Mutations in an antibody Fv modelled against a Lactobacillales abasic site processing protein

Target, the abasic site processing protein: MCGRYLYDKNEQILFDYYEEITSRGVDVSDLKDGTIYPSNQVVTLGANPEGKIVPGITRWGFTGFKPSQLMINARVETVREKKTFQGPFEDQRIVFPMSAFFEFSEDKEAYTFSDSGRVIYVGGFYRIYPDKKTGQKQAESIILTTEPDEVVRPIHNRMPLLIPQADIAKWILDDGFAFNYQKPTHQQLEPTKMS

Starting Fv, numbered sequentially along each chain: VH: QVQLVQSGAEVRKPGASVTVSCKTSGYTFTSYLDVWVRQAPGQGLEWMGVIIPLNGKTYFAQKFKGRVTLTRDTSTSTVFMELSSLRSDDTAIYYCARKDLYVSSSGQGPYKEFWGQGTLVTVSS VL: DIVMTQSPLSLPVTPGEAASISCRSSQSVYHFWEGNVLDWYLQKPGQSPQLLIYLASNRATGVPHRFSGSGSGTEFTLKISRVEAEDVGVYYCMQSKSGKTFGQGTKVEIK

Backbone model:
Amino acid sequence: MCGRYLYDKNEQILFDYYEEITSRGVDVSDLKDGTIYPSNQVVTLGANPEGKIVPGITRWGFTGFKPSQLMINARVETVREKKTFQGPFEDQRIVFPMSAFFEFSEDKEAYTFSDSGRVIYVGGFYRIYPDKKTGQKQAESIILTTEPDEVVRPIHNRMPLLIPQADIAKWILDDGFAFNYQKPTHQQLEPTKMS
Amino acid sequence: QVQLVQSGAEVRKPGASVTVSCKTSGYTFTSYLDVWVRQAPGQGLEWMGVIIPLNGKTYFAQKFKGRVTLTRDTSTSTVFMELSSLRSDDTAIYYCARKDLYVSSSGQGPYKEFWGQGTLVTVSS
Amino acid sequence: DIVMTQSPLSLPVTPGEAASISCRSSQSVYHFWEGNVLDWYLQKPGQSPQLLIYLASNRATGVPHRFSGSGSGTEFTLKISRVEAEDVGVYYCMQSKSGKTFGQGTKVEIK
């Protein structure tokens, strides 16, 4: 399952999303870049109330029933069958822009997967939920996973649900597209073994 | 390029309905939002609603909910605004406008709105 | 609904002078996703409205740098550093936080 990714602001597009958020005067004190871990506040693209797709902040992970539980992934094949995920997936889809994602083999060896320096967009969804520490409502997010492609399969049995850049609007706004989209298309990932 | 051309002026009696069309060209119809605003004679602007041509979803100001309908025909790149149960205070110029669906931080899409020329609807007995 | 109150309602100016228009909302227009969702429009005589400023402080494409927006929460200001004859018209603020509401307008004209 995807539990770590890279948001490298040296990439102009990723820098621009980050800076657009900061230019709006929102609180960015906890917004992360570089290596991203569960529970971090992160850049995501989602629809505003008018349907305009804009960068925004979500905290990666749904708060579970127990205070220490954090649900960071959902399987796209069953997401509409899970009570906690169905509503957010159907109504509040987002994408996670990133430079690369990490997966770990059975032998605990780390690999990164990238797209020749192009931004990778991963499907997900969010909900508004009270922060257990402060009681204030915040956006919590989940990364969707799917069956691995031929590049990822030798390393791990799941991969992030990749959304082609041209399909981001359909993913977020078009239920017919999103509810039937279960496998990545048209991307050639490059694996790199970490030392 | 980018054009939003609205249908011509309309006169109606109270209780009738009116439809104003907004034919778009010069851009990919489903890549933007279509917004409706009206202005009564000598008055300020009043936001009415929005349609997302990509999926057909609509959102309306509470004042117009139940009386306004927005639809689109993707084959002709046209949005239709219908206002029903007309009253004399519905006399106004009705505008359609294109708003960006995406906020592009790399300068790839302009942060610019394009407006139709306006359509005068007169409601009188 | 969030009520938007503009001040002044009429603003006669001499070309070359600075102008300032206030907009106050009855509730904060801060949206958790987008920040301060407050836009400024100009409607020149006989024309459709045009967007000047979006999200409180960002100039729309093609808007001259003499226009600037500022503010947060419930109080916002549009400034024109040096008014030109072409700046005549009615200026509106609009909030998009909850519903969509315009202010009543500020008429700027040459005295």

All structures and binding outcomes reported here were computed rather than measured.

Mutant 1. With light glycine 35 changed to glutamate, the binder was predicted to bind less tightly than the starting design, which served as the reference. Gly35, in CDR-L1, had only grazed target Arg24 and Val26. The mutant could not be placed reliably, but a charged side chain may have been hard to accommodate there.

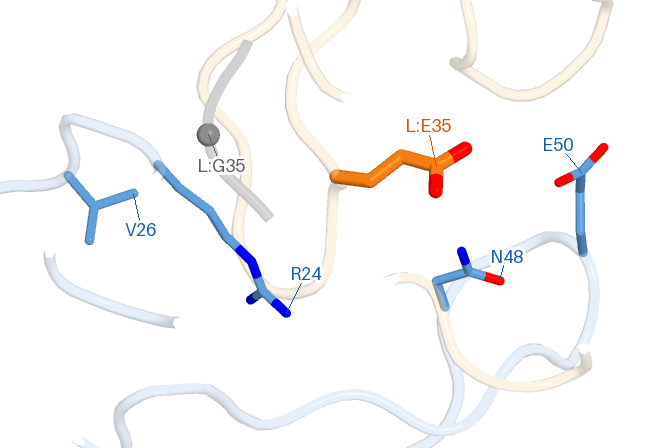
Light glycine 35 (gray) to glutamate (orange), laid onto the earlier pose, with target Arg24, Val26, Asn48 and Glu50 (blue). These views use one predicted model apiece and draw its polar contacts as dashes; the text counts only contacts that most of the models share.

Mutant 2. For light tryptophan 33 to methionine, the prediction was weakened binding. Trp33 had packed against target Gly46, Val54, Pro55, Gly56, Thr58 and Tyr126, and its backbone had hydrogen-bonded to Arg24. No dependable pose emerged. Glycines leave a strand surface exposed, which a broad ring probably covers better than flexible methionine.

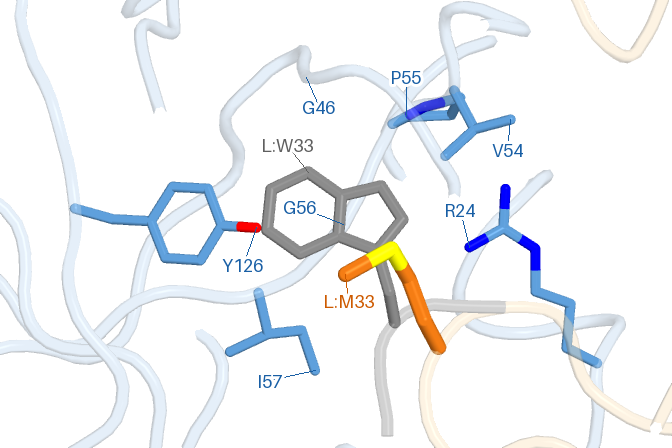
Light tryptophan 33 to methionine, with target Arg24, Gly46, Val54, Pro55, Gly56 and Tyr126.

Mutant 3. Predicted binding strength for heavy leucine 101 to lysine was far below that of the reference. Leu101, in CDR-H3, had made a main-chain hydrogen bond with target Ile53 and rested against Leu173. The mutant's placement was uncertain, but a charge would plausibly be costly in this nonpolar setting.

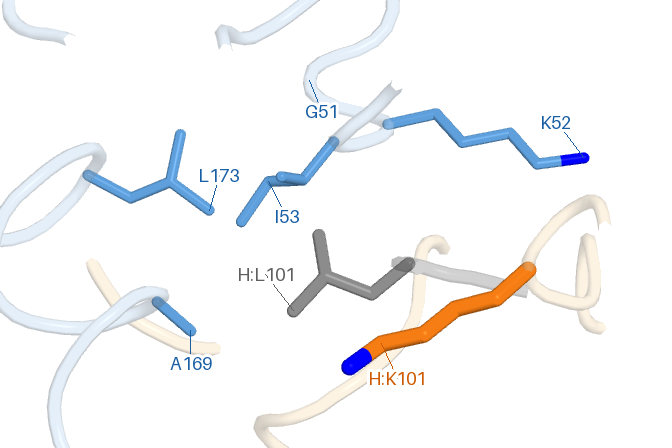
Heavy leucine 101 to lysine, laid onto the earlier pose, with target Lys52, Ile53 and Leu173.

Mutant 4. After mutation of light glutamate 34 to lysine, computed binding was much worse. Glu34 had hydrogen-bonded to target Asn48 and packed against it and Val54. No reliable complex was obtained. The mutation removed a hydrogen-bond acceptor and may have brought a positive charge too near target Arg24.

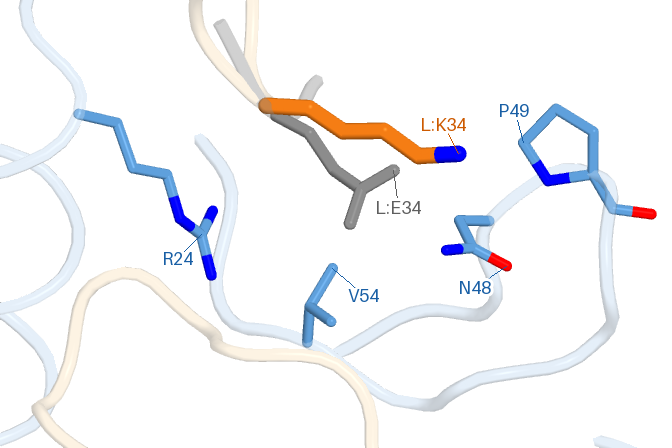
Light glutamate 34 to lysine, laid onto the earlier pose, with target Arg24, Asn48, Pro49 and Val54.

Mutant 5. The light tyrosine 30 to tryptophan mutant was modelled as a far weaker binder. Tyr30 had lain against target Val26, and the mutant had no trustworthy pose. The larger ring may have fitted poorly, although this contact alone did not explain so large a loss.

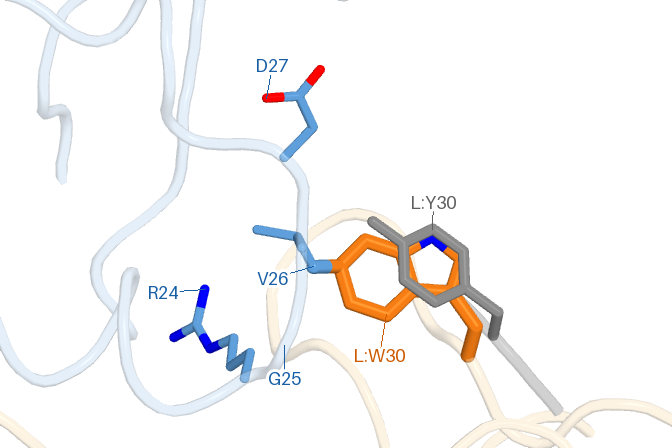
Light tyrosine 30 to tryptophan, with target Arg24, Gly25, Val26 and Asp27.

Mutant 6. With heavy leucine 101 changed to glutamine, the binder was expected to bind less tightly. Its pose was again unresolved. Glutamine was less damaging than lysine, but both results suggested that the site beside target Ile53 and Leu173 preferred a nonpolar side chain.

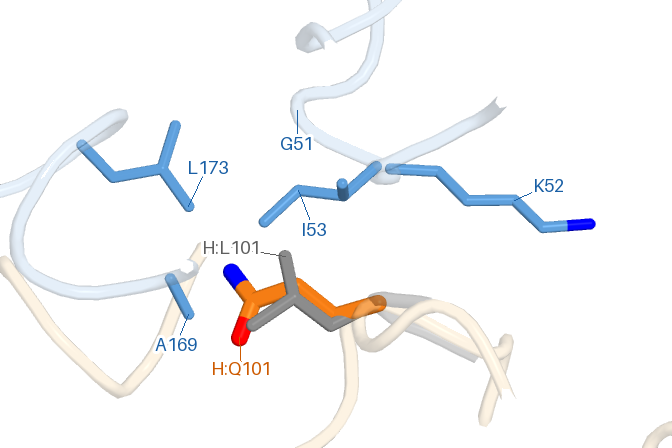
Heavy leucine 101 to glutamine, with target Lys52, Ile53 and Leu173.

Mutant 7. For heavy tyrosine 102 to leucine, light asparagine 58 to lysine and light lysine 100 to arginine together, the prediction was improved binding. Leu102 kept the packing on target Ile53 but lost tyrosine's contacts with Ile168 and Ala169, and heavy Val103 left target Glu20. Lys58 turned a marginal contact with target Ser23 into a hydrogen bond, while Arg100 added a salt bridge to its packing on target Glu50. These polar gains may have outweighed the losses, though no mutation was isolated. This mutant became the reference.

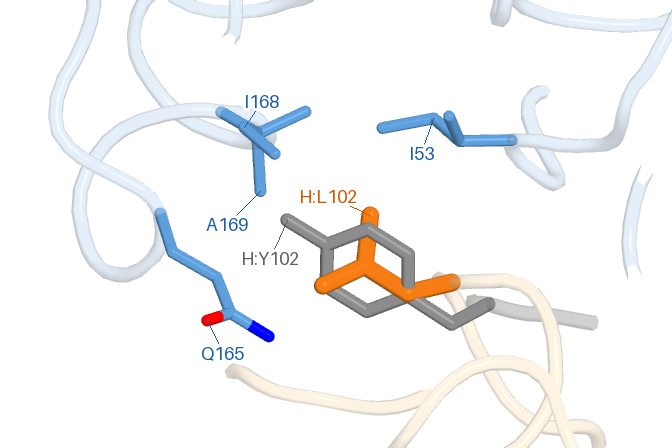
Heavy tyrosine 102 to leucine, with target Ile53, Gln165, Ile168 and Ala169.

Mutant 8. Predicted binding strength for heavy leucine 33 to phenylalanine, leucine 54 to histidine and tyrosine 111 to alanine, combined, was far lower than for the reference. Leu33 had packed on target Glu50, Gly51 and Lys52, Leu54 on target Ala169, Lys170 and Leu173, and Tyr111 on target Lys52. The mutant could not be positioned with confidence, and the loss could not be assigned to any one mutation.

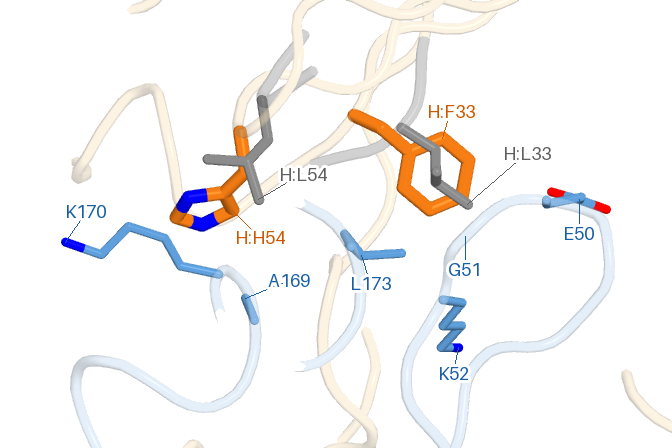
Heavy leucine 54 to histidine and leucine 33 to phenylalanine, with target Glu50, Lys52, Ala169 and Leu173.

Mutant 9. After mutation of heavy isoleucine 52 to serine, light phenylalanine 32 to histidine and light arginine 100 to asparagine, computed binding was much worse. Ile52 had made only glancing contacts, whereas Phe32 had packed against target Tyr126, Ile128 and Ala139, and Arg100 had paired with target Glu50. No reliable pose was found. A more polar ring and a lost charge could both have contributed.

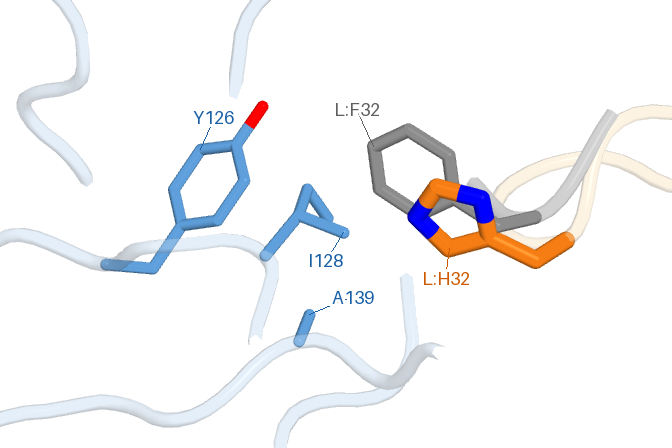
Light phenylalanine 32 to histidine, with target Tyr126, Ile128 and Ala139.

Mutant 10. The light arginine 100 to serine mutant was modelled as a weaker binder. Serine hydrogen-bonded to target Glu50 but reproduced neither the salt bridge nor the packing. This suggested that Glu50 was better served by a long, positively charged partner in CDR-L3.

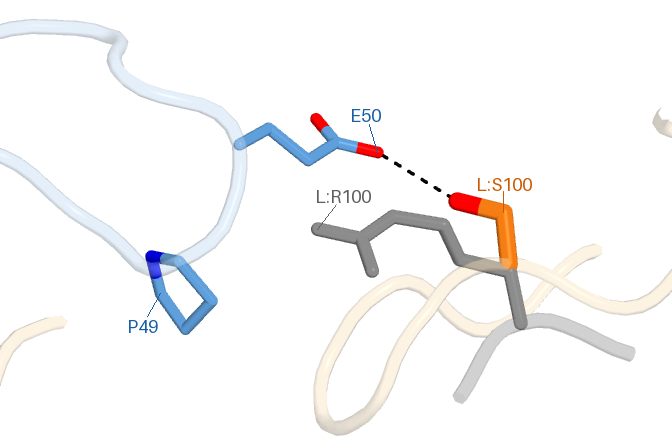
Light arginine 100 to serine, with target Pro49 and Glu50.

Mutant 11. With heavy aspartate 100 changed to glutamine, the binder was predicted to bind about as tightly as the reference, which was retained. Asp100 had hydrogen-bonded to target Lys52 through its own backbone, whereas Gln100 only brushed that residue. Neither the bond nor the negative charge seemed essential.

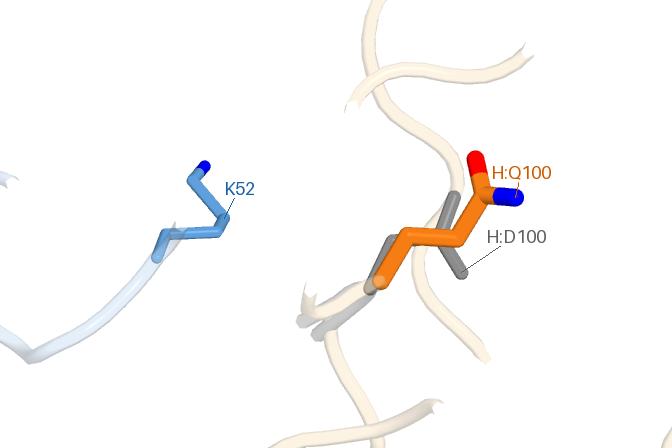
Heavy aspartate 100 to glutamine, with target Lys52.

Mutant 12. For heavy valine 103 to threonine, the prediction was improved binding. Threonine kept the main-chain hydrogen bond with target Ile53 but gave up valine's packing on Tyr17, Val54 and Pro55, and light Arg100 lost its packing on target Glu50. These contacts did not explain the gain, although a hydroxyl might have suited the vicinity of target Glu20. This mutant became the reference.

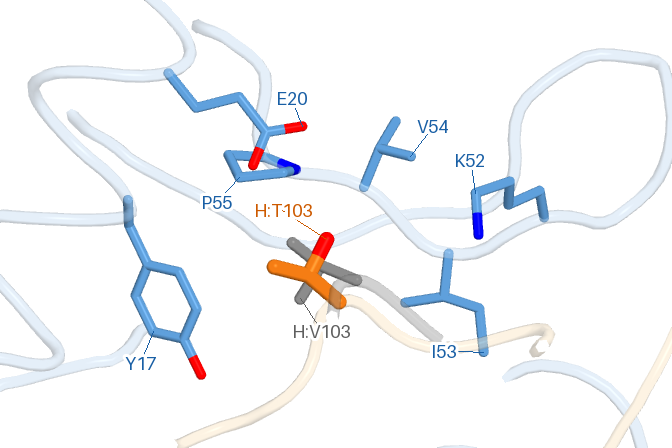
Heavy valine 103 to threonine, with target Tyr17, Glu20, Ile53, Val54 and Pro55.

Mutant 13. Predicted binding strength for heavy serine 31 to aspartate with light tryptophan 33 to phenylalanine and alanine 56 to valine was lower than for the reference. Asp31 lost serine's faint contact with target Ala169, and light position 56 had no stable contact with either residue. Phe33 packed widely, reaching target Thr44, Leu45 and Ile94, but lacked tryptophan's hydrogen bonds to target Arg24 and Val54. Light Lys58 also lost its bond to target Ser23. The new packing apparently did not compensate.

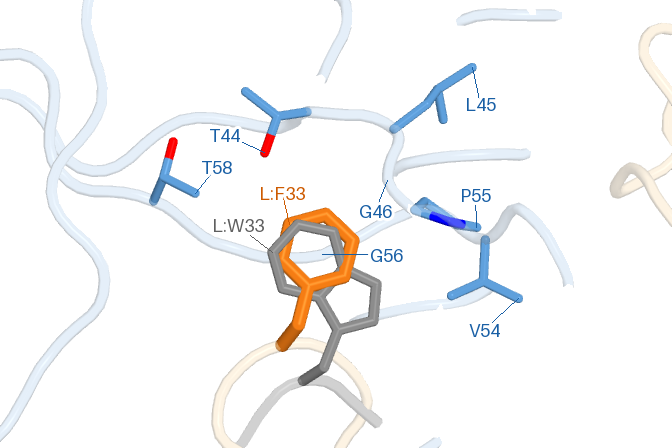
Light tryptophan 33 to phenylalanine, with target Thr44, Leu45, Gly46, Val54 and Thr58.

Mutant 14. After mutation of heavy serine 31 to aspartate, leucine 102 to tyrosine and glycine 107 to leucine, computed binding was better. Asp31 again made no lasting contact. The restored Tyr102 packed on target Ile53 and Ile168 and hydrogen-bonded to the backbone of Ala169. Gly107 had only grazed target Asp16, whereas Leu107 packed on target Tyr17 and Gln165. Heavy Leu33, Val50 and Ile52 gained contacts, while heavy Tyr111 and light His31 and Phe32 lost some. The wider reach of CDR-H3 plausibly helped, but individual contributions were not separated. This mutant became the reference.

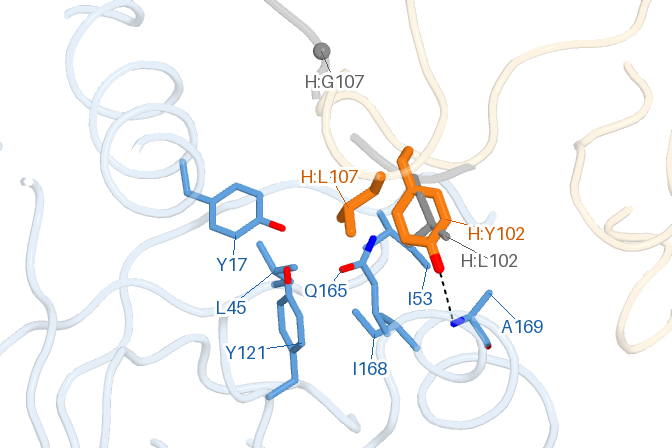
Heavy leucine 102 to tyrosine and glycine 107 to leucine, with target Tyr17, Ile53, Gln165, Ile168 and Ala169.

Mutant 15. The single light tryptophan 33 to phenylalanine mutant was modelled as a weaker binder. Phe33 kept the backbone bond to target Arg24 and the packing on Gly46, Gly56 and Thr58. It lost the packing on Val54 and Pro55 and the hydrogen bond to the Val54 backbone, for which its ring had no donor. As with methionine, the indole's breadth and NH group were probably missed.

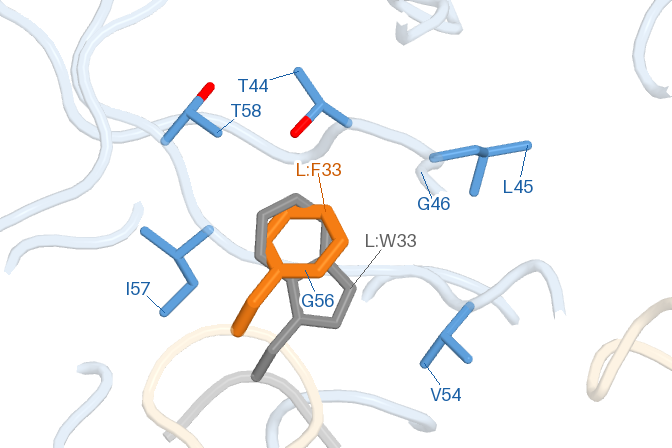
Light tryptophan 33 to phenylalanine, with target Gly46, Val54, Gly56 and Thr58.

Mutant 16. With heavy lysine 112 changed to arginine, the binder was expected to bind about as tightly as the reference, which was retained. Neither side chain steadily touched the target, and the charge was preserved.

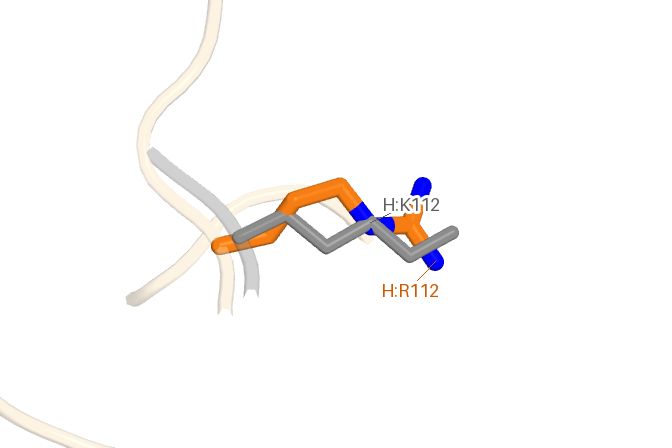
Heavy lysine 112 to arginine, with no target residue close enough to be drawn.

Mutant 17. For heavy lysine 99 to leucine, heavy glutamine 108 to glycine and light tryptophan 33 to phenylalanine together, the prediction was weakened binding. Position 99 traded a slight contact with target Glu50 for one with Lys52, and position 108 remained without a stable contact. Phe33 kept most of tryptophan's packing but again lacked the bond to the target Val54 backbone. Elsewhere, heavy Ser104 lost its hydrogen bond to target Glu20, and light Arg100 came near the like-charged target Lys52. Phe33 had been unfavorable alone, though the other mutations may have contributed.

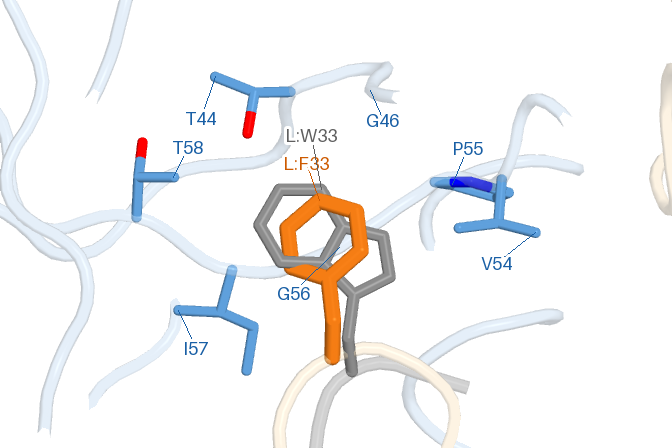
Light tryptophan 33 to phenylalanine, with target Gly46, Val54, Pro55, Gly56 and Thr58.

The best design was mutant 14, which had a confidently modelled interface and was predicted to bind far better than the starting Fv. It carried heavy Asp31, Thr103 and Leu107 and light Lys58 and Arg100, with heavy position 102 returned to tyrosine.

Final Fv: VH: QVQLVQSGAEVRKPGASVTVSCKTSGYTFTDYLDVWVRQAPGQGLEWMGVIIPLNGKTYFAQKFKGRVTLTRDTSTSTVFMELSSLRSDDTAIYYCARKDLYTSSSLQGPYKEFWGQGTLVTVSS VL: DIVMTQSPLSLPVTPGEAASISCRSSQSVYHFWEGNVLDWYLQKPGQSPQLLIYLASKRATGVPHRFSGSGSGTEFTLKISRVEAEDVGVYYCMQSKSGRTFGQGTKVEIK

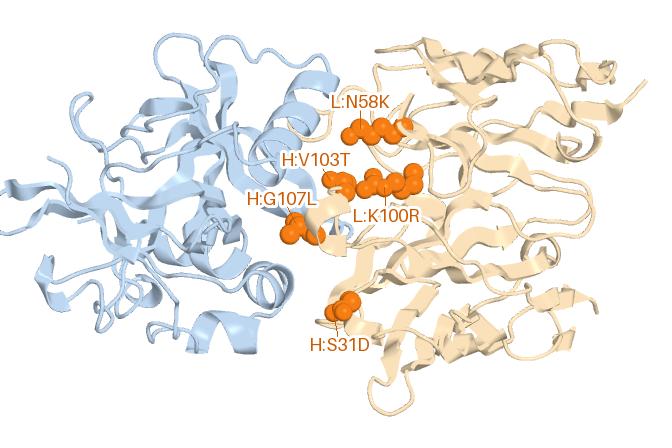
The final complex, with the target pale blue, the binder pale orange and side chains differing from the start as orange spheres.

Overall, the predictions favored a binder that held the target strand around Ile53 with both chains. In the heavy chain, positions 101 and 103 bonded to its backbone, with nonpolar leucine preferred at 101 and threonine at 103, whose final model showed a hydrogen bond to target Glu20. Heavy Leu54, Tyr102 and Leu107 supplied packing against the target helices, although none was tested alone and leucine at 102 also appeared in an improved mutant.

In the light chain, the predictions favored tryptophan at 33 over target Gly46 and Val54 to Gly56, glutamate at 34 beside target Asn48 and Lys52, and a long basic side chain at 100 for target Glu50. They argued against polar or charged residues at heavy 101 and, in the light chain, against tryptophan at 30, smaller side chains at 33, lysine at 34, glutamate at 35 and short neutral residues at 100.